The target is the FAD assembly factor SdhE from Pseudomonadota.

Target sequence: MVKGEGCEADRLRRLRWRCRRGLLELDLWLARFADNGLETLSDEERGNFEALLEEADADLLAWLEGRMPAPEDHAHMLGLIRTVG

Starting binder sequence: SEEEIERIIEEFSKKFEEAEKEGDPILAFGIVGYKFIRLLKKIDKERRRRLIDFFREKLKKFREKYGKEIEKNEEFRDMLEDIEEQVEKLAQ

All structures and effects on binding described here are computed, and none has been tested by experiment.

## Design 1: position 31

Substituting I to S at position 31, in the binder's second helix, makes the design less likely to bind, by the model. Isoleucine rests against the target's R20 and G22 in a loop. Serine hydrogen bonds to the R20 backbone instead, and elsewhere binder E74 loses its hold on target R13. The new bond probably cannot repay the lost nonpolar contact, so the starting sequence remains the working design.

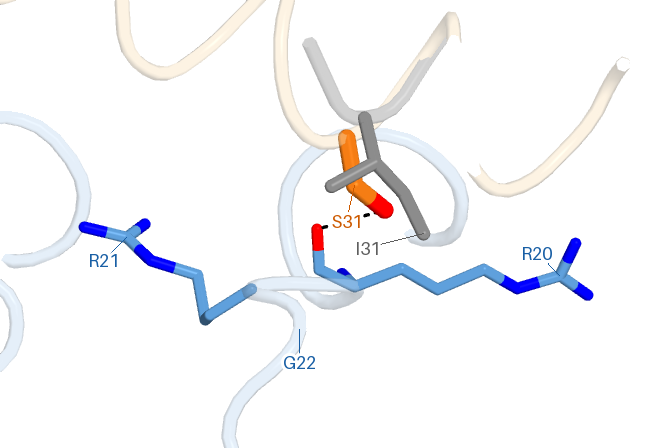
I to S at position 31 beside target R20, R21 and G22, with the old side chain gray, the new one orange and target residues blue. These views use one predicted model apiece and draw its polar contacts as dashes; the text goes by what most predictions agree on, which may be fewer bonds.

## Design 2: position 74

With E to D at position 74, in the fourth helix, the predicted chance of binding is about the same. Glutamate lies against target R13 and forms a salt bridge with it, but also sits near the like-charged target D10. The shorter aspartate only grazes R13. Losing an attraction and a repulsion together may explain the draw, and E74 stays.

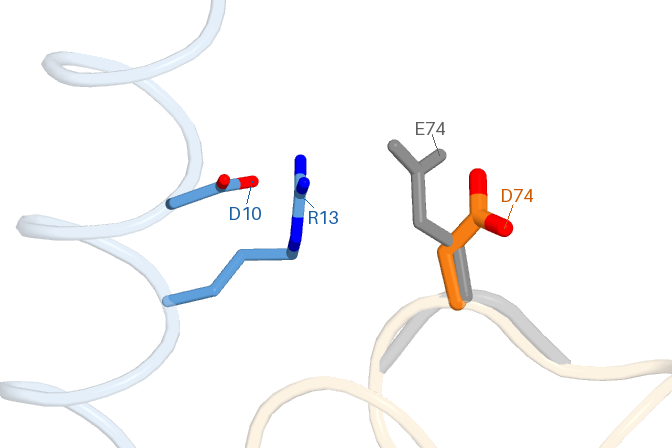
E to D at position 74, with target D10 and R13.

## Design 3: position 82

The model rates D to A at position 82 far less likely to bind. From the fourth helix, aspartate contacts target R14 and forms salt bridges with both R14 and R18. With alanine, the binder cannot be placed reliably, so there are no new contacts to read. I infer that these arginines need an acidic partner, and D82 is kept.

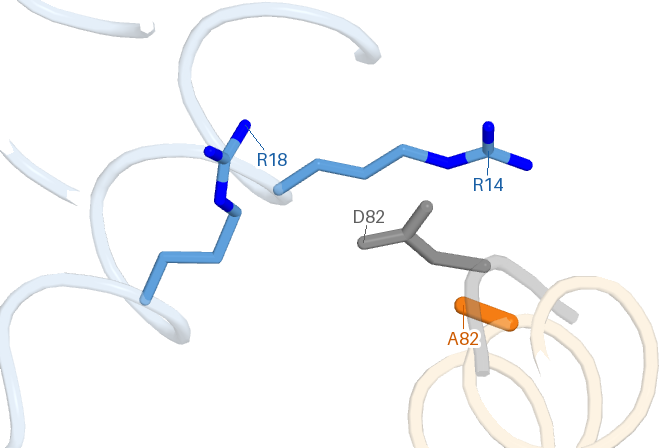
D to A at position 82, with target R14 and R18.

## Design 4: position 75

E to F at position 75, also in the fourth helix, lowers the modeled likelihood of binding. Glutamate's contact is a backbone hydrogen bond to target W17, which gives way to phenylalanine lying against target R13 and W17. Binder D78 gains a salt bridge to target R14, while binder E74 no longer nestles against R13. The ring may be crowding its neighbor, and the substitution is dropped.

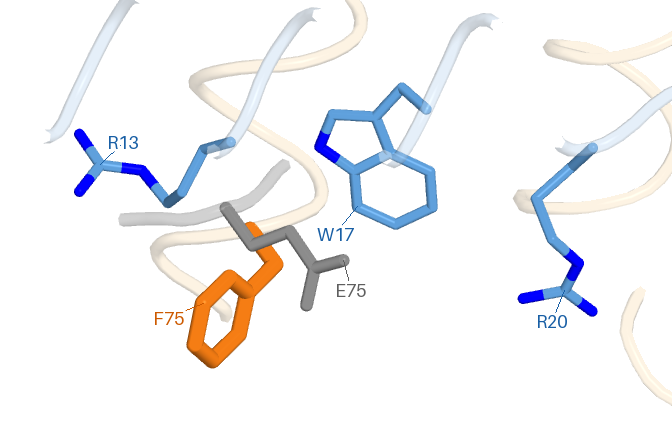
E to F at position 75, with target R13, W17 and R20.

## Design 5: position 38

After R to K at position 38, in the second helix, the design is much less likely to bind, by the model. Arginine lies against target R21 and E54, despite sharing R21's charge. Lysine keeps that charge, yet gives no trustworthy arrangement of the complex. Arginine's flat guanidinium group can stack against another arginine, which may be what lysine lacks. R38 stays.

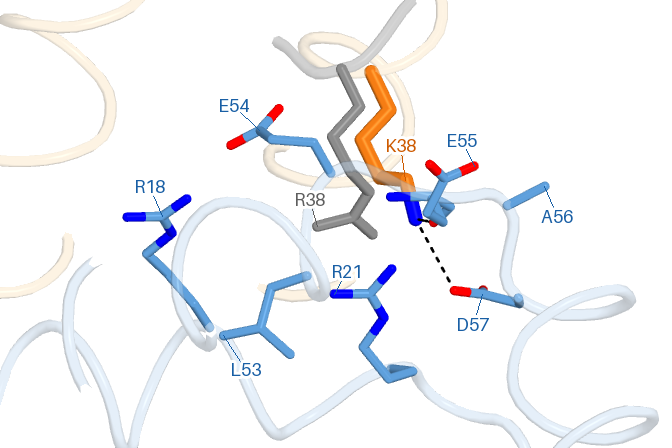
R to K at position 38, with target residues including R21, E54 and D57.

## Design 6: position 34

Y to H at position 34 leaves the design about as likely to bind in the model. Tyrosine reaches from the second helix to target W17 and R18, whereas histidine touches only W17. A smaller aromatic ring seems sufficient, suggesting that the tryptophan contact matters more here. With nothing gained, the working design keeps Y34.

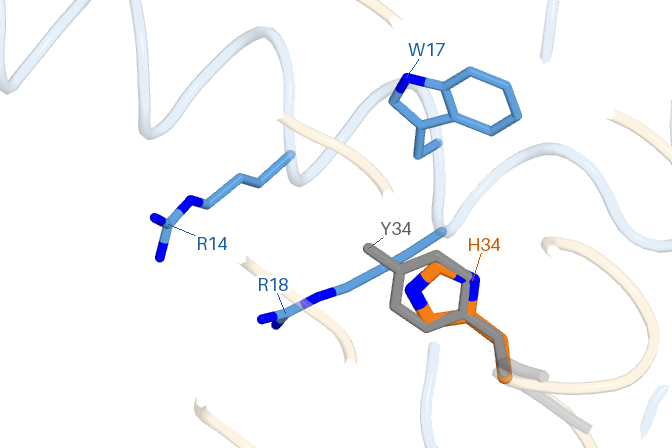
Y to H at position 34, with target R14, W17 and R18.

## Design 7: position 38

R to Q at position 38 makes predicted binding far less likely. Glutamine removes the positive charge next to target R21, which might seem helpful, but the binder's placement becomes uncertain. Arginine's fit against R21 and target E54 apparently outweighs any repulsion, so it is retained.

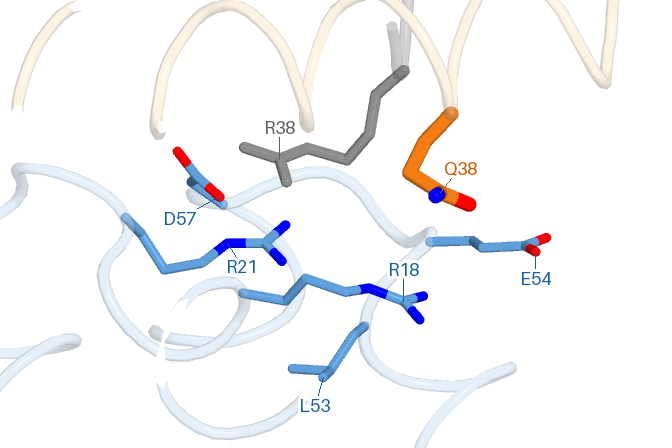
R to Q at position 38, with target residues including R21 and E54.

## Design 8: position 38

With R to N at position 38, the design is less likely to bind, according to the model. Asparagine is neutral and probably too short to reproduce arginine's contacts with target R21 and E54. Again no dependable complex emerges, so the contacts cannot explain why the setback is smaller than with lysine or glutamine. The working design is unchanged.

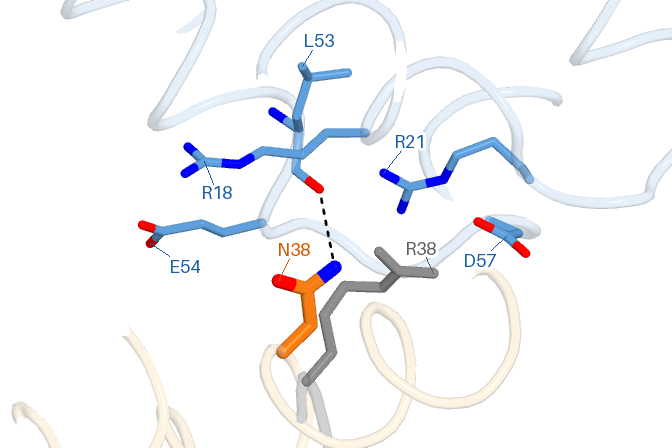
R to N at position 38, with target R21, E54 and nearby residues.

## Design 9: position 35

The computed chance of binding falls with K to M at position 35, in the second helix. Lysine hydrogen bonds to the backbone of target R21 and forms a salt bridge with target D57. Methionine has similar reach but can make neither interaction, and the model no longer settles on a position for the binder. The charged tip seems to be what counts, and K35 remains.

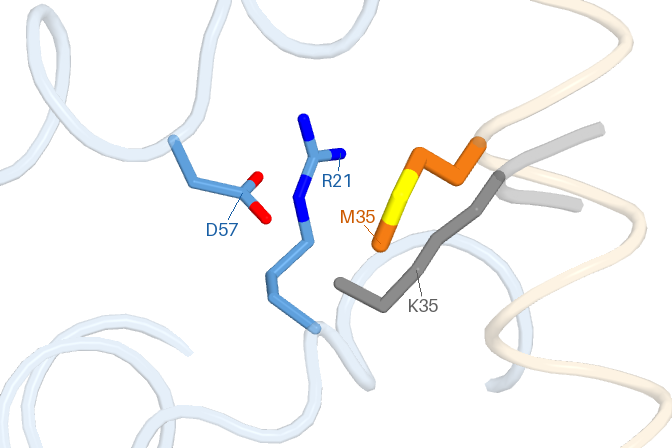
K to M at position 35, with target R21 and D57.

## Design 10: position 78

D to E at position 78, in the fourth helix, makes binding neither more nor less likely, by the model. Aspartate forms a salt bridge with target R13 while sitting near the acidic target D10. Glutamate leans against D10 and R13 and moves the salt bridge to target R14, while binder I31 loses contact with target G22. Either acid seems to buy an attraction at the price of a repulsion. D78 stays for now.

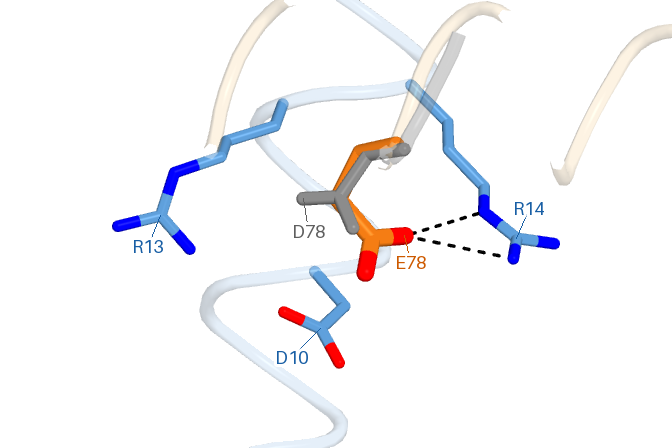
D to E at position 78, with target D10, R13 and R14.

## Design 11: position 75

Substituting E to L at position 75 gives a design the model finds less likely to bind. Leucine preserves the backbone hydrogen bond to target W17 and adds side-chain contact with it. However, binder E74 shifts away from target D10 and loses its close fit against target R13. Phenylalanine cost that same fit, so a hydrophobic residue here may unsettle its neighbor. E75 is kept.

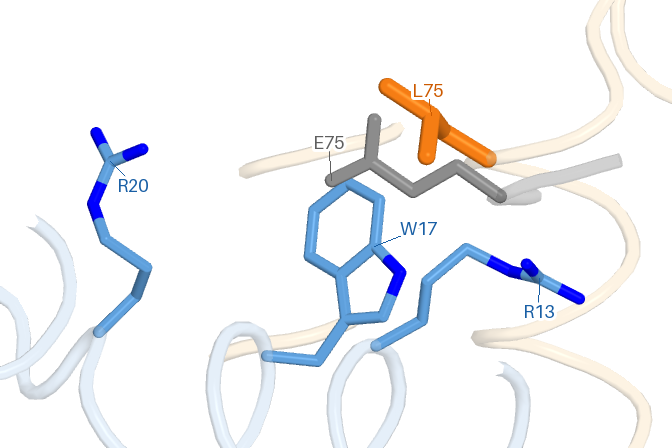
E to L at position 75, with target R13, W17 and R20.

## Design 12: position 34

By the model, Y to D at position 34 makes the design less likely to bind. Like histidine, aspartate keeps contact with target W17 and gives up target R18, but the changes spread further. Binder D82 and I83 now meet W17, while binder L27, R38 and K41 lose their packing against target W17, R21 and E54, respectively. An aromatic ring may help seat the second helix in a way that a small acid cannot, and Y34 stays.

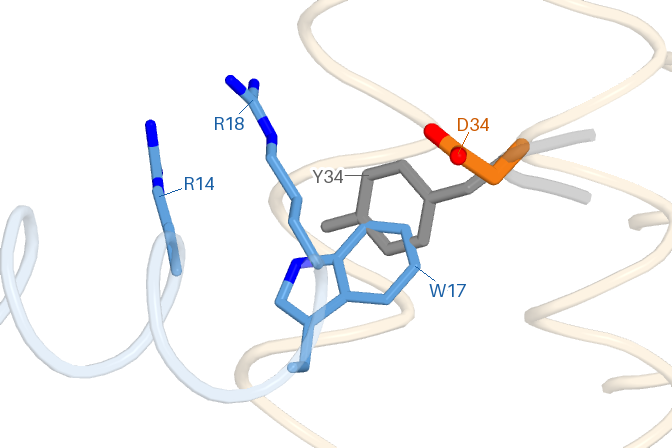
Y to D at position 34, with target R14, W17 and R18.

## Design 13: position 86

Q to M at position 86, in the fourth helix, makes the design more likely to bind, by the model. Glutamine only brushes target R18, whereas methionine settles against it. Arginine has a nonpolar stem beneath its charged head, and a flexible hydrophobic side chain is plausibly a better partner for that surface. M86 enters the working design.

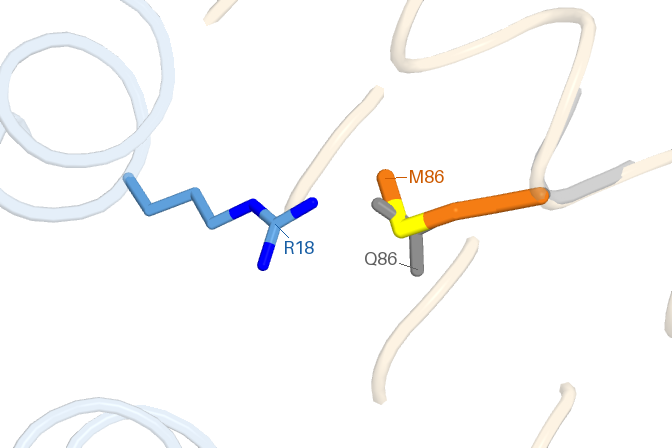
Q to M at position 86, with target R18.

## Design 14: position 27

The modeled likelihood of binding rises with L to V at position 27, in the second helix. Leucine touches target W17 and R20, while the smaller valine touches only W17. Losing a contact does not explain a gain, although less bulk beside R20 might let the helix sit more comfortably. V27 is carried forward with M86.

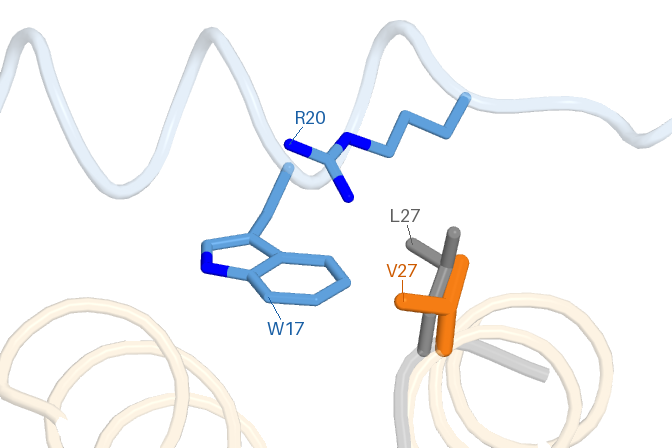
L to V at position 27, with target W17 and R20.

## Design 15: position 38

R to K at position 38, now alongside V27 and M86, is far less likely to bind in the model. This time the contacts can be read. Lysine keeps touching target E54, hydrogen bonds to the backbone of target E55 and forms a salt bridge with target D57. It remains near the charge of target R21 but no longer lies against that residue. New polar bonds apparently cannot replace arginine's fit, so R38 is retained.

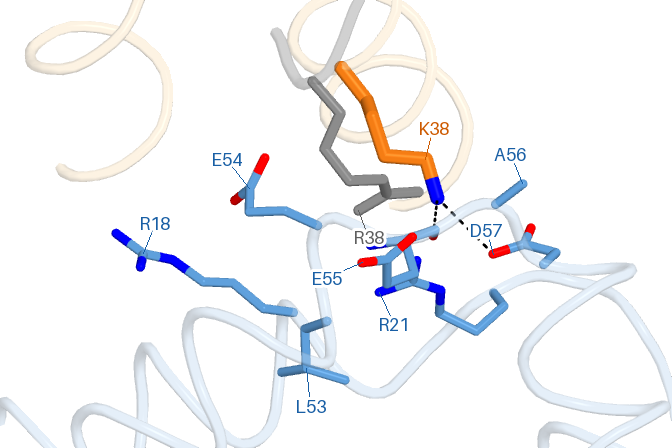
R to K at position 38, with target residues including R21, E54, E55 and D57.

## Design 16: position 78

With D to I at position 78, the model judges the design more likely to bind. In the working design, aspartate contacts target R13 and forms a salt bridge with it, close to the like charge of target D10. Isoleucine rests against D10, R13 and target R14 without that repulsion. Binder E75 now pairs with R13 and also lies against target W17. Since glutamate at 78 made little difference, the benefit probably comes from trading charge for nonpolar contact while a neighbor takes over the salt bridge. I78 joins the working design.

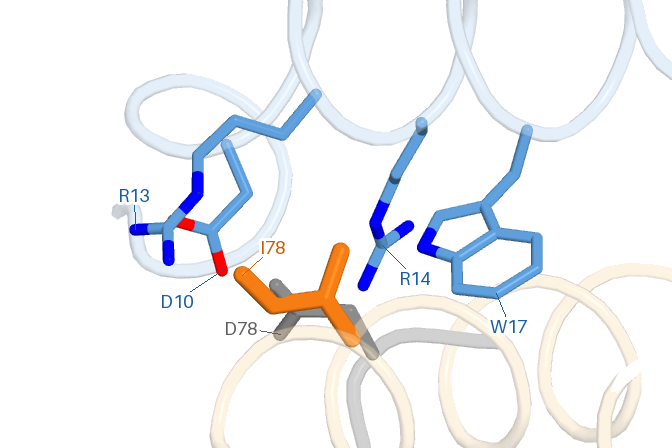
D to I at position 78, with target D10, R13, R14 and W17.

## Design 17: position 41

K to N at position 41, in the second helix, leaves the predicted chance of binding essentially unchanged. Lysine lies against target E54 and forms a salt bridge with it, while asparagine hardly reaches it. That pair seems to contribute little, perhaps because water competes for both charges. The working design keeps K41.

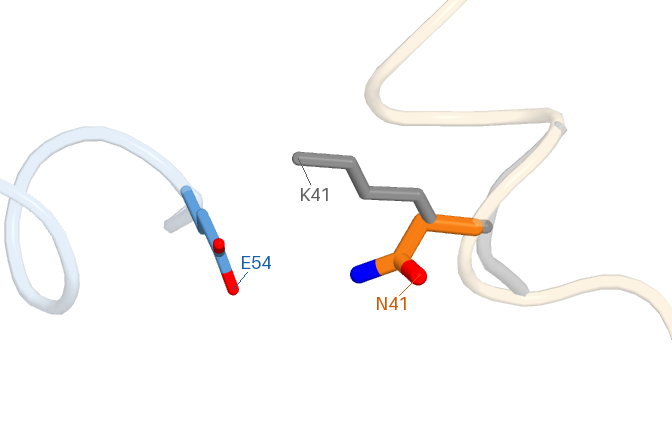
K to N at position 41, with target E54.

## What the predictions favor

The best design overall is design 16, which combines L to V at position 27, D to I at position 78 and Q to M at position 86. By the model, it is far more likely to bind than the starting binder, and its interface is predicted with confidence.

Final binder sequence: SEEEIERIIEEFSKKFEEAEKEGDPIVAFGIVGYKFIRLLKKIDKERRRRLIDFFREKLKKFREKYGKEIEKNEEFRIMLEDIEEMVEKLAQ

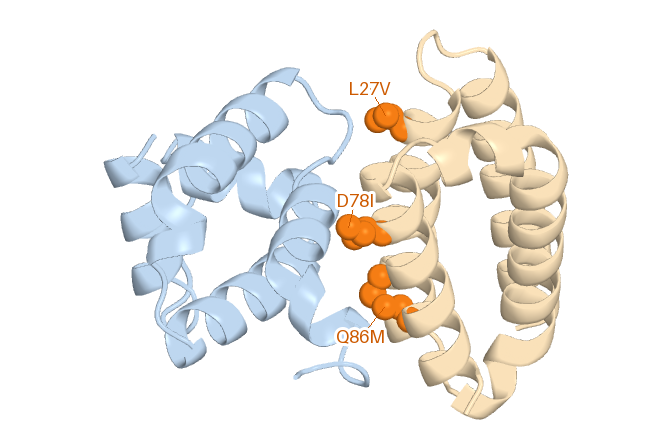
The final complex, with the target pale blue, the binder pale orange and the side chains that differ from the start as orange spheres.

The predictions favor a binder that surrounds target W17 with nonpolar surface, here from V27, Y34, F76 and M79. Position 27 does better with valine than leucine, and position 34 suits an aromatic ring. Hydrophobic side chains are also preferred at 31, against the target loop from R20 to G22, and at 78, where an acid would sit close to target D10. Methionine helps at 86, although its contact with target R18 is not evident in the final complex.

Around this core, particular charged residues appear to carry the interface. Binder D82 pairs with target R14 and R18, and binder K35 ties the target's R21 backbone to its D57. Position 38 needs arginine against target R21 and E54, since every replacement does worse. The binder's salt bridges from 41 and 74 look more dispensable.

The models argue against removing the charges at 35 and 82, putting serine at 31 or aspartate at 34, and replacing E75 with a large hydrophobic residue.